Designing a minibinder against a MarR family regulator

The target is a transcriptional regulator of the MarR family from Eubacteriales, and the sequence used may be a single domain of it. The binding site is a largely hydrophobic helical surface bordered by polar loops.

Target sequence: MIQQYTDKPQPQAQEVTVTKEQKPGAQTVSAHFLKFTIRFFTLAKSQYQQQNVVKANTLAFNALMRLNELSGRNLTMSELADQLDITKQQLTKLVNDLEEKELVQRTHDSQNRRQVYITITDQGARMLADLKQSMLNSTLKALSGYTEEELAQLDHCLTNLSHLLEKFNTET

Starting binder, 72 residues: MRKMTFKDLVLYIYKIDQYGFEIDDDMSKEERDEILQEGKNNAHNYFKKRGIEISPLAIEHFKMFREHILNQ

Structures and outcomes alike are computed, so every effect on binding is a prediction. Each variant is made from the current lead, initially the starting binder, and compared with it. Positions refer to the binder, while contact partners such as F41 belong to the target.

The first variant changes F to K at position 6 and E to R at position 22. The phenylalanine rests on F33 and F168; the glutamate touches T58 and hydrogen-bonds to the L59 backbone. The pair is predicted to destabilize the complex greatly, and no reliable pose emerges. Putting a charge into an aromatic patch is one plausible cause.

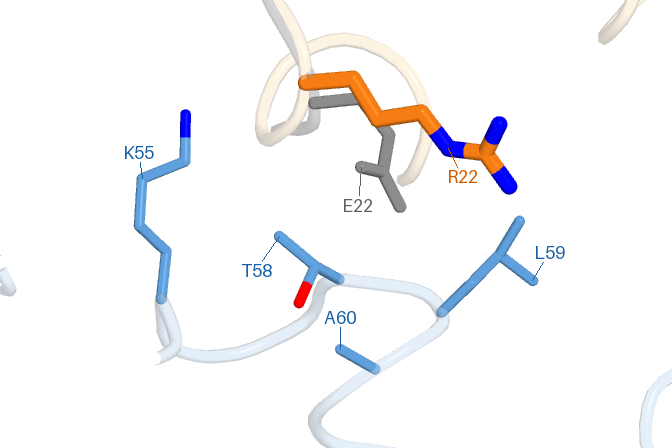
E to R at position 22, laid onto the earlier pose near K55, T58 and L59, with the old side chain gray, the new one orange and target residues blue. Each close-up shows one of several predicted models, with close polar atoms joined by dashes; the description keeps to bonds found in a majority of the models.

The next variant has E to D at position 22, beside T58 and L59, and F to L at position 65, which lies on F41 from the third helix. The prediction is essentially unchanged, and the current lead stays. Aspartate keeps T58 but loses the backbone bond, while leucine reaches I38 as well as F41. Conserving charge and hydrophobicity seems sufficient here.

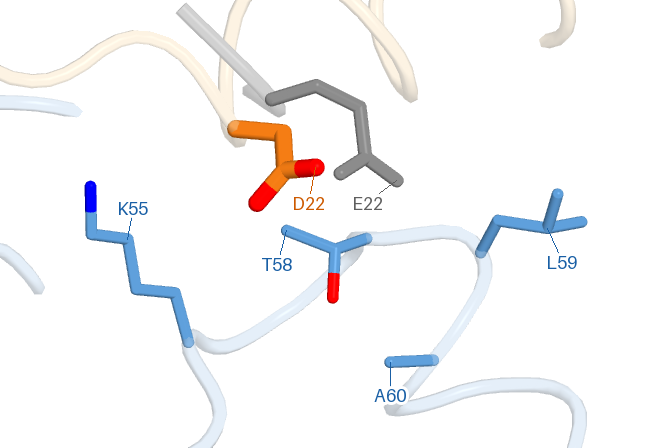
E to D at position 22, with K55, T58 and L59.

K to E at position 15 replaces a lysine that forms a salt bridge with D85, while E to K at position 67 alters a residue with no lasting target contact. This variant comes out far behind in the prediction. Position 67 still makes no steady contact, but the new glutamate sits near the negative D85, so repulsion is the likely problem.

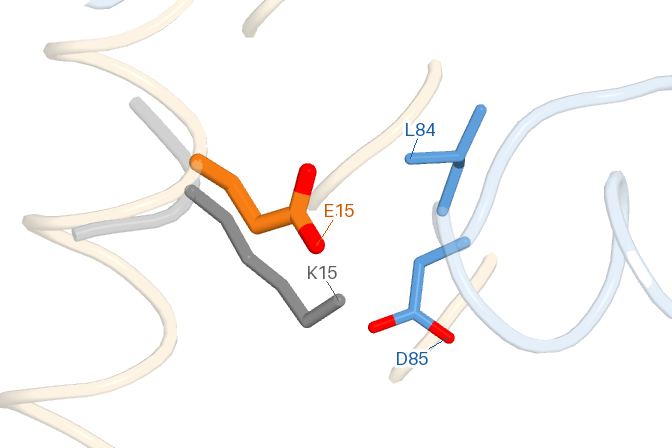
K to E at position 15, with L84 and D85.

I to Y at position 13, which lies against F33 and T37, is paired with K to N at position 15, the partner of D85. By the model, binding is much less likely, and the binder's placement is uncertain. Tyrosine may crowd the helix contact, and neutral asparagine cannot form a salt bridge.

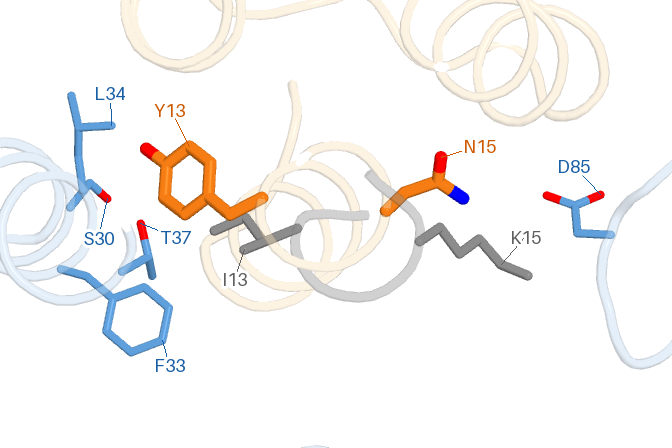
I to Y at position 13 and K to N at position 15, with F33, T37 and D85.

Another variant combines D to G at position 17, F to I at position 21 and E to P at position 67. The aspartate touches F41, the phenylalanine nestles among F41, A44, K45 and N57, and the glutamate is off the interface. A large destabilization is predicted, with no dependable pose. Losing the ring could matter, as could putting glycine and proline into helices.

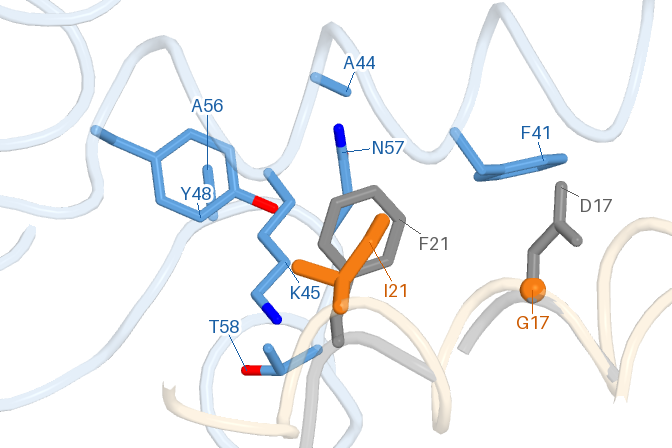
F to I at position 21 and D to G at position 17, with F41, A44, K45 and N57.

The third helix then receives H to Y at position 61, K to N at position 63 and I to M at position 69. The histidine contacts L34, the isoleucine contacts F41, and the lysine has no regular partner. The variant falls far behind in the prediction. With no trustworthy pose, the cause remains unclear.

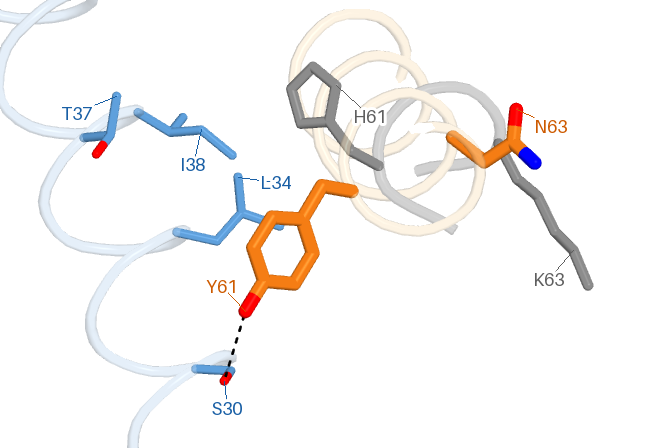
H to Y at position 61 and K to N at position 63, with L34, T37 and I38.

L to G at position 9, F to E at position 21 and R to K at position 50 come together. The old residues respectively lean on F33, fill the space beside F41 and A44, and graze D85. The model finds this binder far less likely to bind and cannot place it convincingly. Removing hydrophobic side chains from both ends of the first helix's binding face probably contributes.

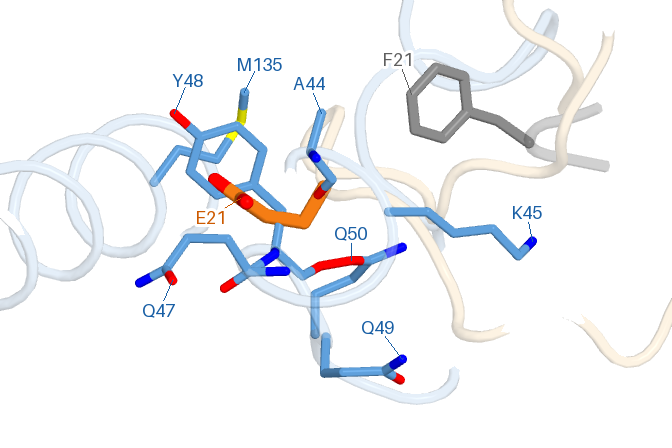
F to E at position 21, laid onto the earlier pose near A44, K45 and Y48.

The next replacements are D to I at position 17, next to F41; M to N at position 64, on L34 and I38; and H to N at position 68, which touches I38 and hydrogen-bonds to T42. Together they are predicted to destabilize the complex severely. Isoleucine adds contact with T37, but position 64 now only brushes I38 and the T42 bond disappears. The short asparagines may leave the third helix poorly anchored.

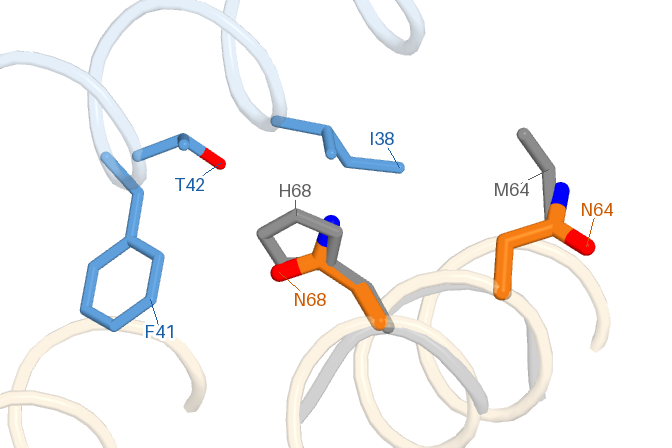
H to N at position 68 and M to N at position 64, with the old binder laid onto the new pose near I38, F41 and T42.

Y to F at position 14 alters a residue that just reaches N62, and Q to L at position 37 alters one with no steady target contact. This variant comes out ahead in the prediction and becomes the current lead. Neither new side chain touches the target consistently, although the binder's Q18 gains contact with T58. The contacts do not readily explain the gain.

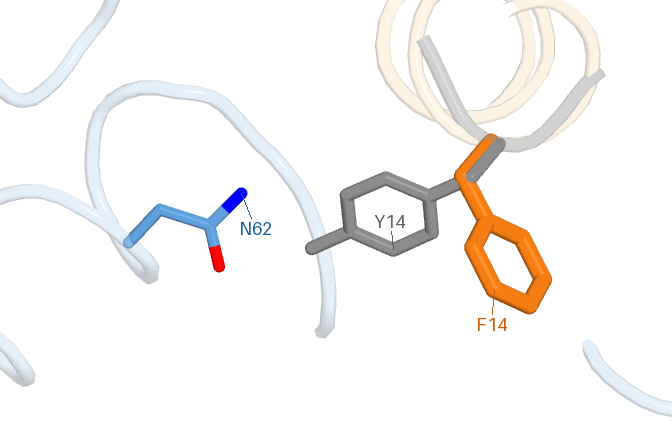
Y to F at position 14, with N62.

Y to F at position 19, N to F at position 42 and M to Q at position 64 follow. The tyrosine lies on L59, the asparagine hydrogen-bonds to Q90, and the methionine covers L34, K35 and I38. Binding becomes much less likely by the model, which settles on no clear pose. A lost hydrogen bond and a polar group on hydrophobic surface are both possible causes.

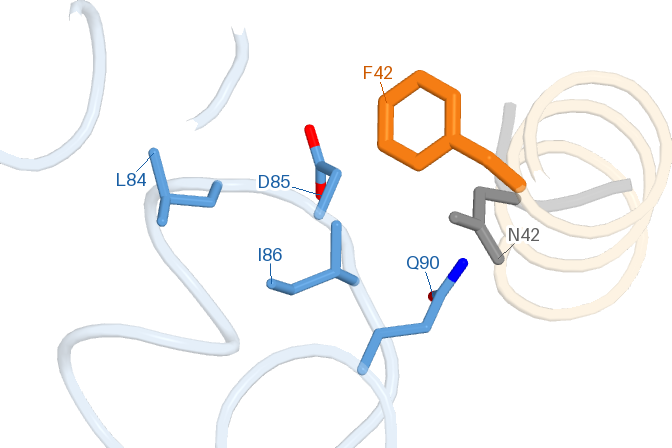
N to F at position 42, with D85, I86 and Q90.

Another variant carries G to W at position 20, L to I at position 57 and M to W at position 64. The glycine's backbone bonds to K45, the leucine sits on S30 and L34, and the methionine spans L34, K35 and I38. The prediction puts it far behind. The binder shifts, position 57 loses its contacts, and both tryptophans meet I2 near the target's N terminus, suggesting too much bulk for the original fit.

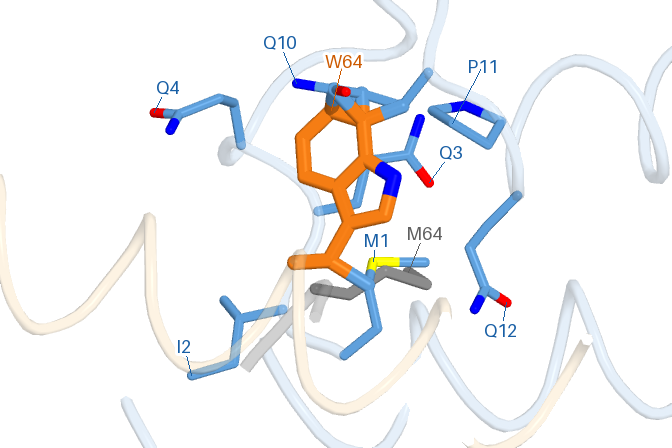
M to W at position 64, with I2, Q10 and neighboring N-terminal residues.

D to F at position 17, beside F41, is combined with G to A at position 20, whose backbone bonds to K45, and F to L at position 47, which has no stable target contact. The set is predicted to stabilize the complex and is carried forward as the current lead. The new phenylalanine covers T37 and F41, and alanine also meets F41. The binder's N42 switches from Q90 to the D85 backbone, and its R50 forms a salt bridge with D85. Better burial of F41 may help, though no replacement is tested alone.

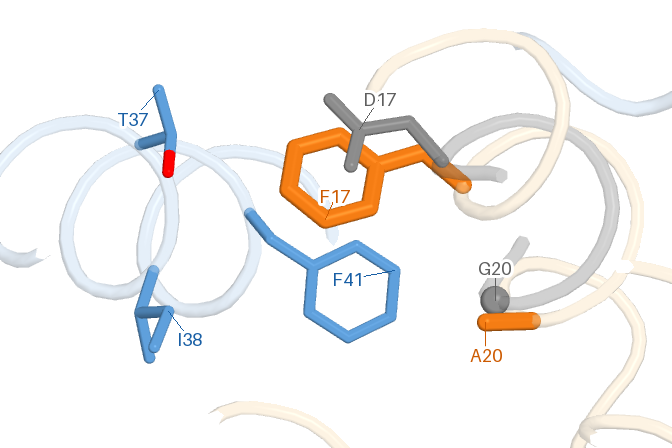
D to F at position 17 and G to A at position 20, with T37, I38 and F41.

Next come K to A at position 7, A to K at position 20 and F to I at position 65. The lysine hydrogen-bonds to N169, the alanine touches F41, and the phenylalanine lies across I38 and F41. The model rates this variant much less likely to bind. The pose moves: position 7 meets F168, position 20 extends to T42, and position 65 slides to L34. The long lysine may displace the binder.

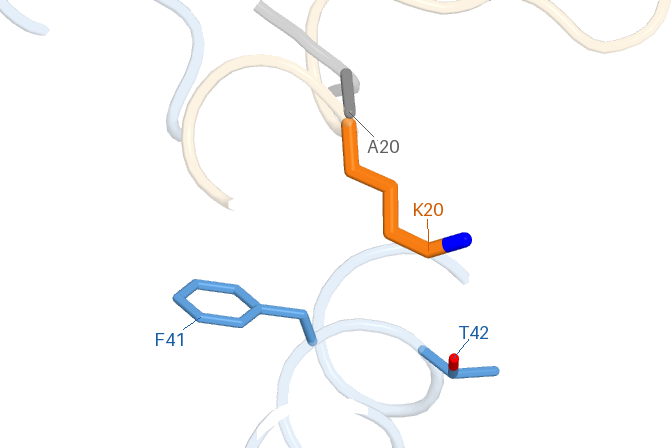
A to K at position 20, with F41 and T42.

Q to N at position 18 shortens a residue that touches T58 and hydrogen-bonds to N62, while L to F at position 57 enlarges one on S30 and L34. The pair comes out behind in the prediction. Phenylalanine keeps the same partners, but asparagine bonds to the N57 backbone instead, perhaps being too short to reach N62.

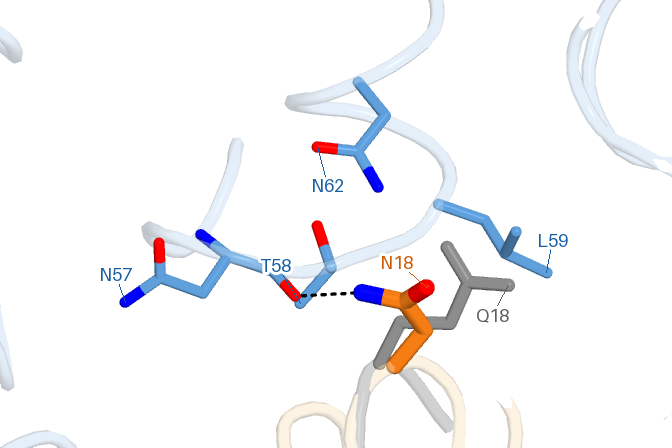
Q to N at position 18, with N57, T58 and N62.

F to L at position 6, F to Y at position 14 and H to V at position 61 are made together. The phenylalanines contact F33 and F168, and F40, respectively; the histidine touches L34 and hydrogen-bonds to T37. Strong destabilization is predicted. Leucine loses F33, valine loses the T37 bond, and tyrosine bonds to N62 while the binder's Q18 no longer does. Thinner packing and competition for N62 could both contribute.

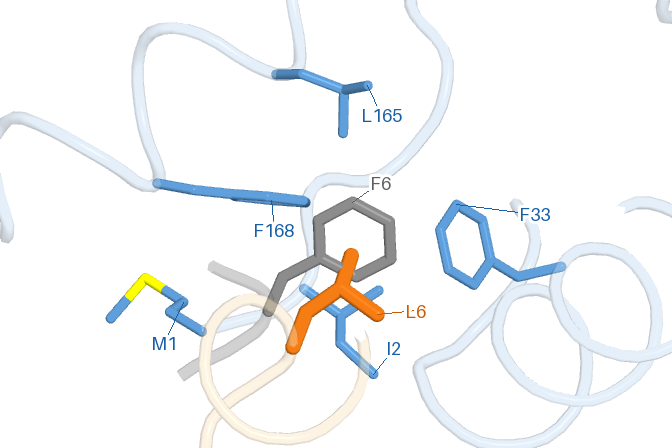
F to L at position 6, with F33, L165 and F168.

The best design overall comes out ahead of the start in the prediction and has a confidently modeled interface. It carries Y to F at position 14, D to F at position 17, G to A at position 20, Q to L at position 37 and F to L at position 47.

Final binder: MRKMTFKDLVLYIFKIFQYAFEIDDDMSKEERDEILLEGKNNAHNYLKKRGIEISPLAIEHFKMFREHILNQ

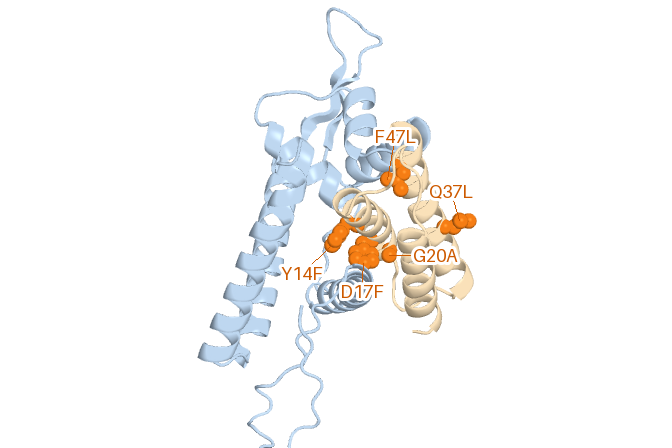
The final complex, with the target pale blue, the binder pale orange and the side chains that differ from the start as orange spheres.

The predictions favor hydrophobic coverage of the target helix running from F33 to F41, although the evidence comes from combined replacements. That means phenylalanine at binder positions 6, 14, 17 and 21, a small residue at 20, and nonpolar side chains at 9, 13, 57, 64, 65 and 69. Around this core they favor lysine at 15 and arginine at 50 for D85, glutamine at 18 for N62, an acid at 22, and histidines at 61 and 68 for T37 and T42. They argue against negative charge facing D85, charged replacements at 6 or 21, large side chains at 20, and polar or very bulky ones at 64.